Scientist: The target is lysozyme from Homalodisca, possibly just one domain of it: MVPDGIDVTCLNETVDWSKVKAAGIKFAIARATQGANFVDNKFVENFNGMKSNGIKAGAYHYLEADQSVDRQVARIQVTLKKVDFDATNDVLAIVLEERFGPPIPPDVIADNLQGVLTALEKAYKKLYIYCNPNYWEEKVSWKKYDFSQYNLWITSLTNFAASPTIPTTWKDKGHVWWQYSMSGTVDGVVGFVHVNKSK

The starting nanobody, numbered sequentially along the chain, is: QVQLQESGGGLVQPGGSLRLSCAASGSTFTIIIMGWYRQDPGKGRELVALIASPSRTLYAGSVKGRFTISRDNAKNTVYLEMSSLKPEDTAVYYCNAYGTGPDTDSYQFWGQGTQVTVSS

This is the structural model for those sequences.
């Protein structure tokens, strides 16, 4: 079965977006930034490739919850200005997952995430949160804020072929995108690629 | 400066297993990705596996299902668990880290390599 969408970074090297479209991919999302300082050097190429081939486009920011909210927001905005990002229709996702380094306290994670989202929601209409359900439930103080107001891009990779596990925050709303494998094969992408289904 | 120290290489029979380790130390750089490359004599370095977070890993097709990359945050160490080893896995394995400093420039850091030899 062909996936509905893919998510990519510079780790996927050069993507042939015309082949990706021909393979039946309907949406894609590319990493733009990580933390306050990192810009993905393939973001412009990837985002423009999606747009020019009629693939529904998105950008994501990998959150570094121990870094300044304002500096992360500024990095996102400067980077999105390098492409023709449609603030109404293109997806902007904040990726939250465990990373290298010391653990970050759950309150700090929630505060940073909310701060970034509050700043971005003034301009961007399709804001998504990406998370793993167990990490979200156990390592984020999600009760401090109403994160259900943002759309869910869930990653649930274990042997659940039928449906993902949904965190408490979104129990009534559900997910909009499901990353179900990190080992997909899609024509136009060298090696394995992260693959997604839309709800 | 990020310093990378590999260990765990050696001689193993086909079908055997090894665990490579790469300990990262030093520097105020934000490490975005760590991973493993390998190199046969006279050839370029070939990607083996990358890890950016527990849920963001990438494997070369030739090692999928046989190799697993993981990390230990407490030890600031990345591991490559290699199983079902084949003679064609023989190579020098290099740890790599990809990160950024305060100036938004991206940098790569390499270890000195550890030899893996798979032969009967």
């Amino acid at each position: 079965m062909v996936p509905d969408g893919i998510d990519v970074t510079c780790l996927n090297e050069t993507v042939d977006w015309s082949k990706v479209k021909a393979a039946g991919i309907k949406f894609a999302i590319a990493r733009a930034t990580q933390g306050a300082n990192f810009v993905d050097n393939k973001f412009v190429e990837n985002f423009n490739g999606m747009k020019s081939n009629g693939i529904k486009a998105g950008a994501y920011h990998y959150l570094e919850a121990d870094q300044s909210v304002d500096r992360q927001v500024a990095r996102i905005q400067v980077t999105l200005k390098k492409v023709d990002f449609d603030a109404t229709n293109d997806v902007l996702a904040i990726v939250l997952e465990e990373r290298f380094g010391p653990p970050i306290p759950p309150d700090v994670i929630a505060d940073n995430l909310q701060g970034v989202l509050t700043a971005l929601e003034k301009a961007y209409k399709k804001l998504y949160i990406y998370c793993n359900p167990n990490y979200w439930e156990e390592k984020v103080s999600w009760k401090k804020y109403d994160f259900s107001q943002y759309n869910l891009w869930i990653t649930s990779l274990t042997n659940f072929a039928a449906s993902p596990t949904i965190p408490t925050t979104w129990k009534d709303k559900g997910h909009v995108w499901w990353q179900y494998s990190m080992s997909g094969t899609v024509d136009g992408v060298v090696g394995f690629v992260h693959v997604n289904k839309s709800k | 400066q990020v310093q990378l120290q590999e260990s765990g290489g050696g001689l193993v029979q086909p079908g055997g297993s090894l665990r490579l380790s790469c300990a990262a130390s030093g520097s105020t750089f934000t490490i975005i990705i760590m991973g493993w490359y390998r190199q046969d004599p006279g050839k370029g370095r070939e990607l083996v596996a990358l890890i950016a977070s527990p849920s963001r890993t990438l494997y070369a097709g030739s090692v999928k299902g046989r190799f697993t990359i993981s990390r230990d945050n407490a030890k600031n160490t990345v591991y490559l668990e290699m199983s079902s080893l084949k003679p064609e896995d023989t190579a020098v394995y290099y740890c790599n880290a990809y990160g950024t400093g305060p100036d938004t420039d991206s940098y790569q850091f390499w270890g000195q390599g550890t030899q893996v030899t798979v032969s009967s």

Colleague: Every structure and outcome here is computed, and none has been measured in an experiment.

Scientist: The first round is Thr30→Ser in the binder's CDR1, where threonine only grazes the target's Glu64 and Gln67. What happens?

Colleague: It ranks worse than the starting design, which remains the incumbent. The variant has no reliable pose, so contacts can't explain the drop.

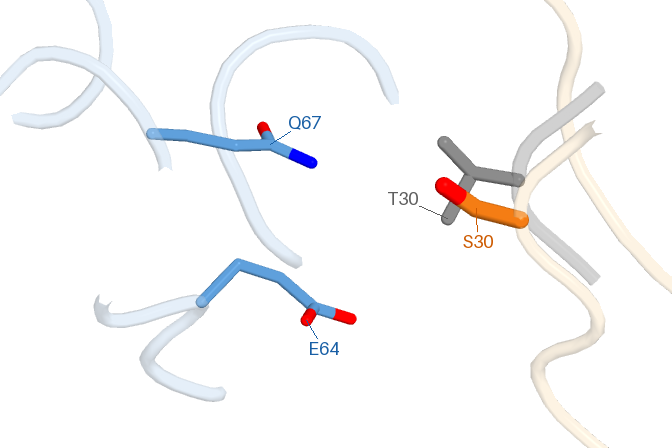
Thr30→Ser near the target's Glu64 and Gln67, with the old side chain gray, the new one orange and target residues blue. Only one of the repeated predictions is pictured each time, with dashes for its possible hydrogen bonds; the text follows the consensus of the predictions, so the two can differ.

Scientist: What about Ser55→Gly in CDR2? The serine hydrogen-bonds to the target's Glu97 and rests against Met182.

Colleague: That scores far above the incumbent and replaces it. Gly55 hydrogen-bonds through its backbone to the target's His194. The binder's Ser53 and Asn73 each lose a hydrogen bond, but its Thr30, Leu58 and Asn76 gain contacts with the target's Glu64, Glu13 and Gly101, respectively. Glycine's small size and flexibility may let the loop settle closer.

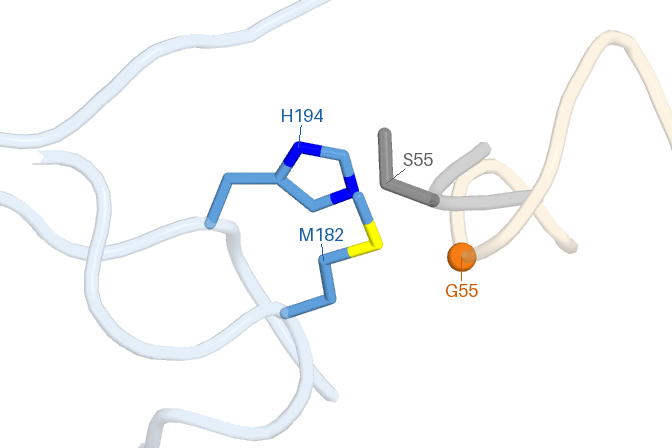
Ser55→Gly with the target's Met182 and His194, the old binder overlaid on the new pose.

Scientist: With Gly55 in place, how does Leu58→Asp fare? This CDR2 leucine lies against the target's Glu13.

Colleague: It is predicted to be severely damaging. The binder adopts a different pose, with Asp58 hydrogen-bonding to the target's Ser181, Ser183 and the Met182 backbone. A negative charge beside Glu13 probably disfavors the previous arrangement.

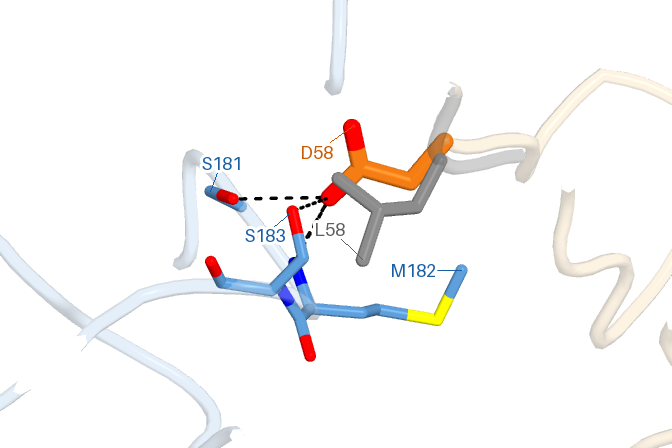
Leu58→Asp with the target's Ser181, Met182 and Ser183, the old binder overlaid on the new pose.

Scientist: Thr30→Ser comes up again. Here the threonine packs against the target's Glu64 and hydrogen-bonds to Gln67.

Colleague: It is predicted to be tolerated, ranking about level, so the incumbent stays. Serine gives up the packing but keeps the Gln67 bond, which may suffice in this background.

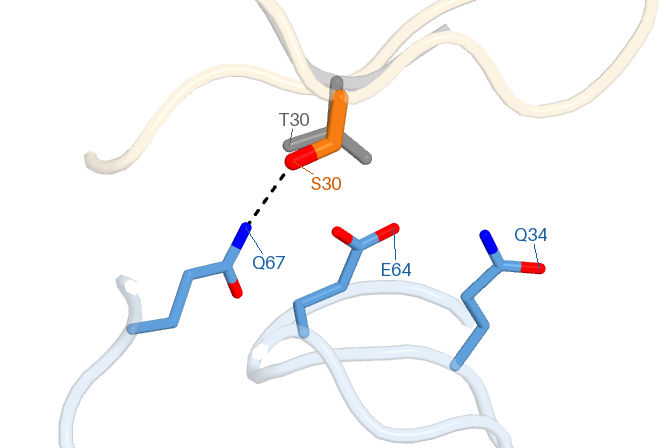
Thr30→Ser beside the target's Gln34, Glu64 and Gln67.

Scientist: And Gly55→Gln, at the residue whose backbone bonds to the target's His194?

Colleague: Predicted affinity is much lower. The pose shifts, and Gln55 merely brushes the target's Asn132 and Asn134. Despite new contacts around the target's Glu97 and Glu98, the binder's Arg56 loses Thr9 and Tyr60, and its Leu58 loses Glu13. With glycine beating both serine and glutamine, a side chain here seems to obstruct the favored fit.

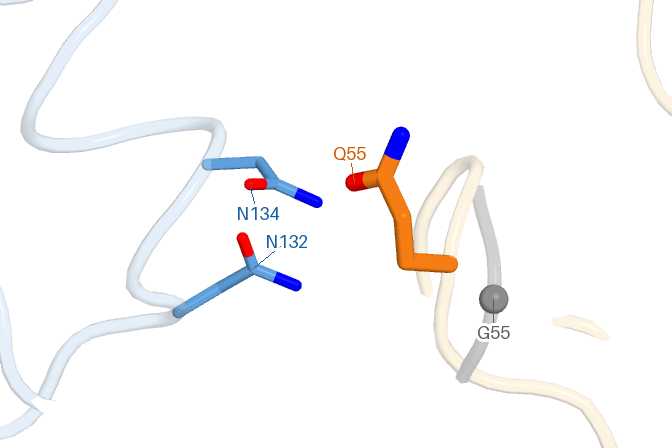
Gly55→Gln with the target's Asn132 and Asn134, the old binder overlaid on the new pose.

Scientist: In CDR3, Thr104 sits against the target's Asn37. What does Thr104→Glu do?

Colleague: It scores about the same, and threonine stays. Glutamate keeps the Asn37 contact and adds salt bridges to the target's Arg71 and Arg75. Exposed ion pairs may barely repay the cost of shedding water.

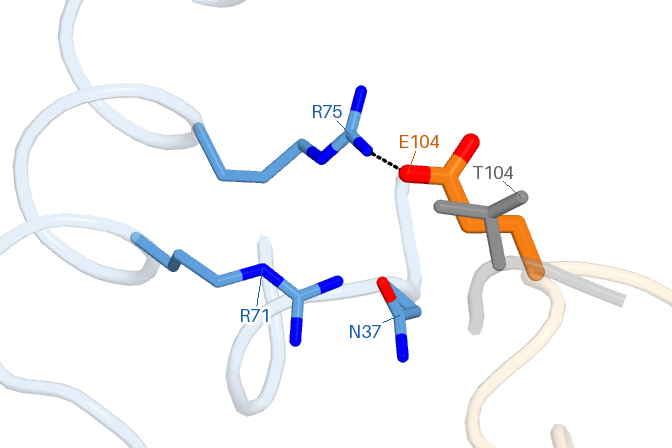
Thr104→Glu with the target's Asn37, Arg71 and Arg75.

Scientist: Next is Ile51→Asn in CDR2. The isoleucine has only a glancing contact with the target's Leu11.

Colleague: The variant is a far poorer predicted binder, with no dependable pose. This position usually points into a nanobody's core, so a polar residue might undermine the loop's support, though the contacts can't establish that.

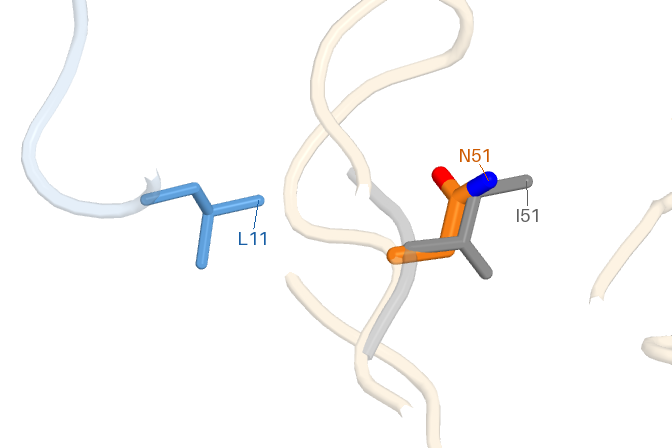
Ile51→Asn near the target's Leu11, the variant overlaid on the earlier design's pose.

Scientist: How about Ile32→Tyr in CDR1, where isoleucine nestles against the target's Gln34 and Phe38?

Colleague: That ranks far worse. Tyrosine reaches the same two residues, but the pose shifts. In CDR3, Thr100 loses the target's Asn37 and Phe38, and Gly101 loses its backbone bond to Asn37. The bulkier ring probably pushes that loop off its patch.

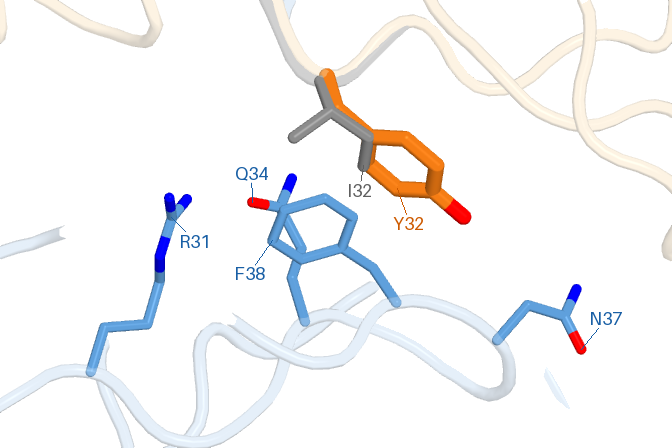
Ile32→Tyr among the target's Arg31, Gln34, Asn37 and Phe38.

Scientist: Tyr107→Glu changes a CDR3 residue that makes no consistent contact with the target. What is the result?

Colleague: It is predicted to be advantageous and becomes the incumbent. Glu107 has no lasting contact either, but the binder's Pro102 gains a backbone hydrogen bond to the target's Asn37, and its Asp103 a salt bridge to the target's Arg71. The effect looks indirect, perhaps through the loop's shape or charge.

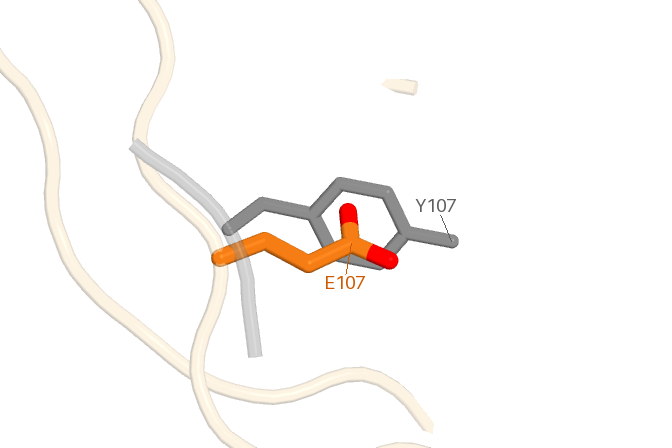
Tyr107→Glu, with no target residue close enough to be drawn.

Scientist: Now that the binder carries Gly55 and Glu107, what does Thr30→Ser do? Threonine still touches the target's Glu64 and bonds to Gln67.

Colleague: This time it scores far below the incumbent. Serine bonds to Glu64 instead of Gln67, and the binder's Thr100 loses contact with the target's Asn37. Threonine's methyl group may help orient the hydroxyl, to a degree that depends on the rest of the design.

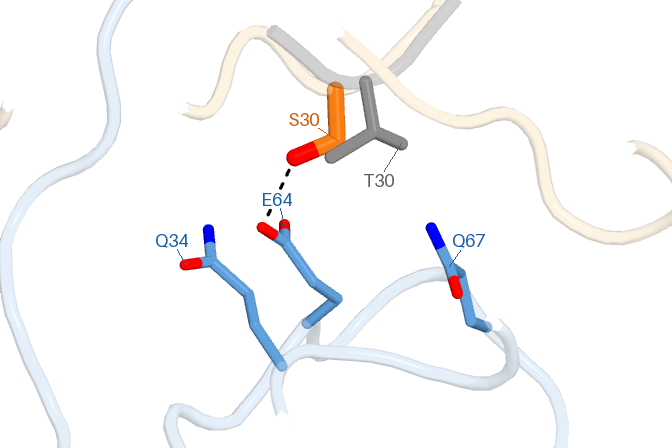
Thr30→Ser with the target's Gln34, Glu64 and Gln67.

Scientist: Consider Arg56→Leu in CDR2. The arginine forms a salt bridge with the target's Asp7, packs against Thr9 and His194, and hydrogen-bonds to Tyr60 and His194.

Colleague: Predicted affinity is far lower. Leucine lies against the target's Thr9, Leu11 and His194, but makes none of those polar links. The binder's Ala24 and Ser53 gain contacts, while its Pro54 loses the target's Met182. A purely nonpolar side chain may leave this partly polar site unsatisfied.

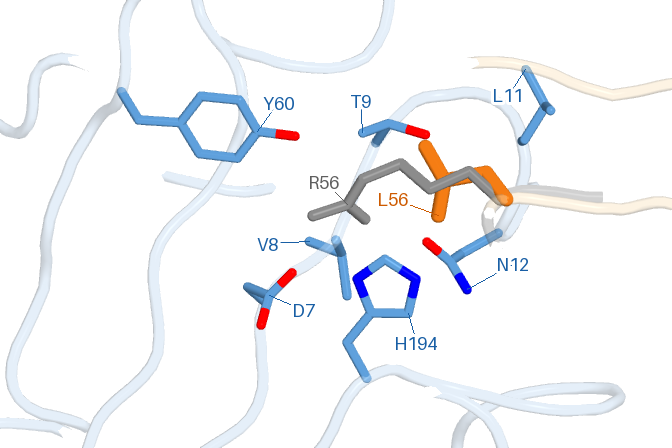
Arg56→Leu among the target's Asp7, Thr9, Leu11, Tyr60 and His194.

Scientist: And Arg56→Gln, replacing the same arginine with its links to Asp7, Thr9, Tyr60 and His194?

Colleague: This is a better predicted binder and takes over as incumbent. Glutamine packs as leucine does, but also hydrogen-bonds to His194. Here too, the binder's Ala24 meets the target's Phe100, and its Ser53 meets Tyr62 and Glu97, while Pro54 loses Met182. The binder's Asp103 also loses its salt bridge. The comparison with leucine suggests that the His194 bond matters, while the Asp7 salt bridge is dispensable.

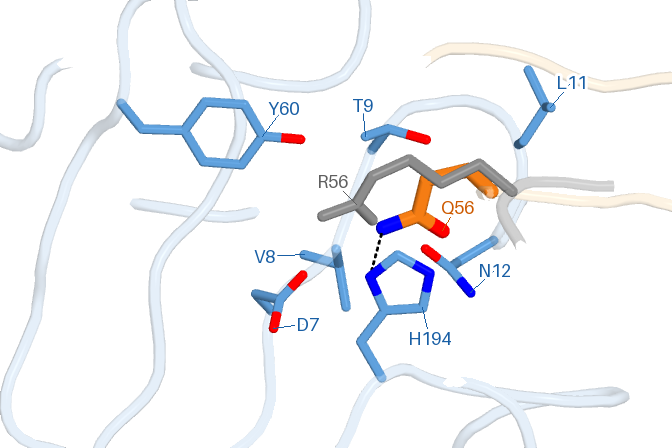
Arg56→Gln among the target's Asp7, Thr9, Leu11, Tyr60 and His194.

Scientist: With Gln56 carried forward, what about Thr104→Leu? Threonine still rests on the target's Asn37.

Colleague: The ranking is essentially unchanged, and the incumbent holds. Leucine touches the target's Asn37 and Arg75. As glutamate also makes little difference, this position seems permissive.

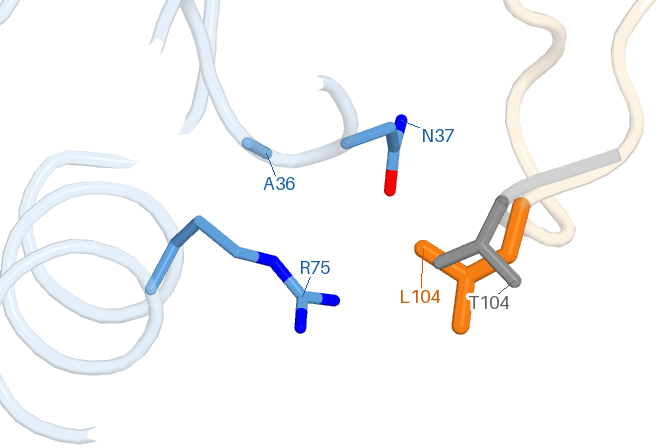
Thr104→Leu with the target's Ala36, Asn37 and Arg75.

Scientist: Ser53 in CDR2 packs against the target's Tyr62 and hydrogen-bonds to Glu97. How does Ser53→Glu do?

Colleague: It scores below the incumbent. Glutamate touches both residues, but trades the hydrogen bond for a negative charge close to Glu97, so repulsion is the likely cause.

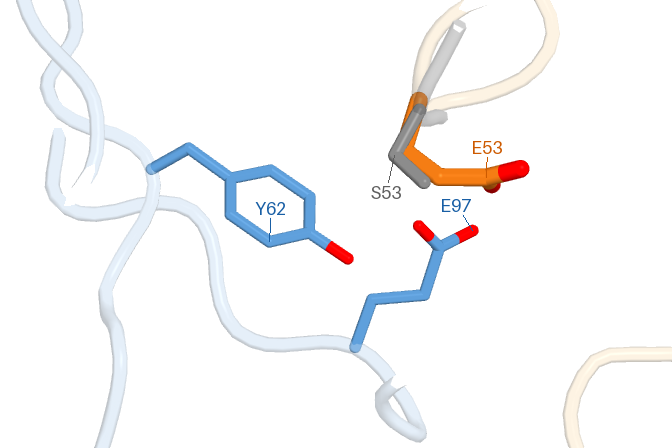
Ser53→Glu beside the target's Tyr62 and Glu97.

Scientist: What of Leu50→Phe in CDR2, where leucine just skims the target's Leu11?

Colleague: It ranks worse and is not kept. The larger ring finds no stable contact with the target, and the contacts say little more about why.

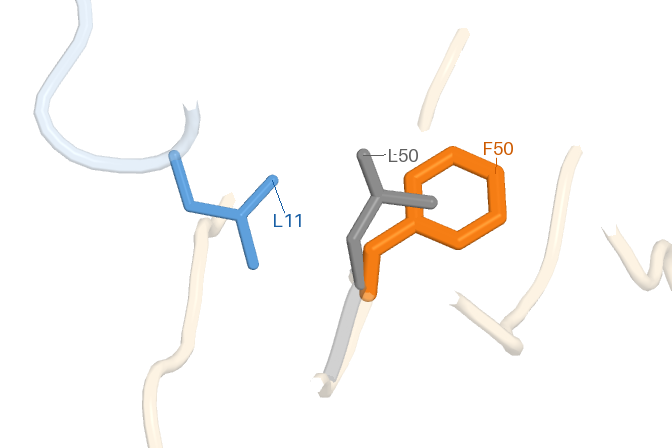
Leu50→Phe near the target's Leu11.

Scientist: Which design comes out best overall?

Colleague: The one carrying Ser55→Gly/Arg56→Gln/Tyr107→Glu. It ranks far better than the start, and its interface is predicted with confidence.

Its sequence is: QVQLQESGGGLVQPGGSLRLSCAASGSTFTIIIMGWYRQDPGKGRELVALIASPGQTLYAGSVKGRFTISRDNAKNTVYLEMSSLKPEDTAVYYCNAYGTGPDTDSEQFWGQGTQVTVSS

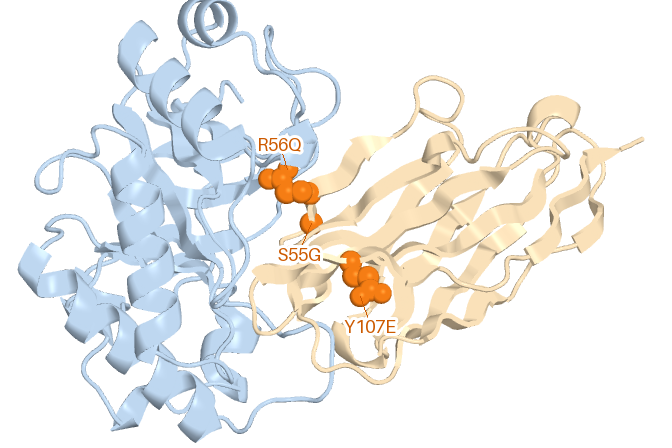
The whole final complex, with the target pale blue, the binder pale orange and the side chains that differ from the start as orange spheres.

Scientist: So what does this target want from a binder?

Colleague: The predictions favor a close-fitting CDR2, with glycine at 55 and glutamine at 56, both hydrogen-bonding to the target's His194. They also favor a small hydroxyl side chain at 53 for the target's Glu97, and leucine at 58 against its Leu11 and Glu13.

In CDR1, threonine is the safer choice at 30, facing the target's Glu64 and Gln67, and isoleucine suits 32, against Gln34 and Phe38. CDR3 covers the target's Asn37 and Phe38 using Tyr98, Thr100 and backbone bonds. Position 104 accepts varied chemistry, and glutamate at 107 appears to help indirectly. The binder's Ala24, Ile31, Met34, Asn73, Asn76 and Val78 surround the target's Phe100, and its Arg71 pairs with the target's Glu97, though no round mutates these residues.

The predictions argue against acidic residues at binder positions 53 and 58, larger aromatic rings at 32 and 50, a side chain at 55, a polar replacement for Ile51, and a nonpolar residue at 56 that cannot hydrogen-bond to His194.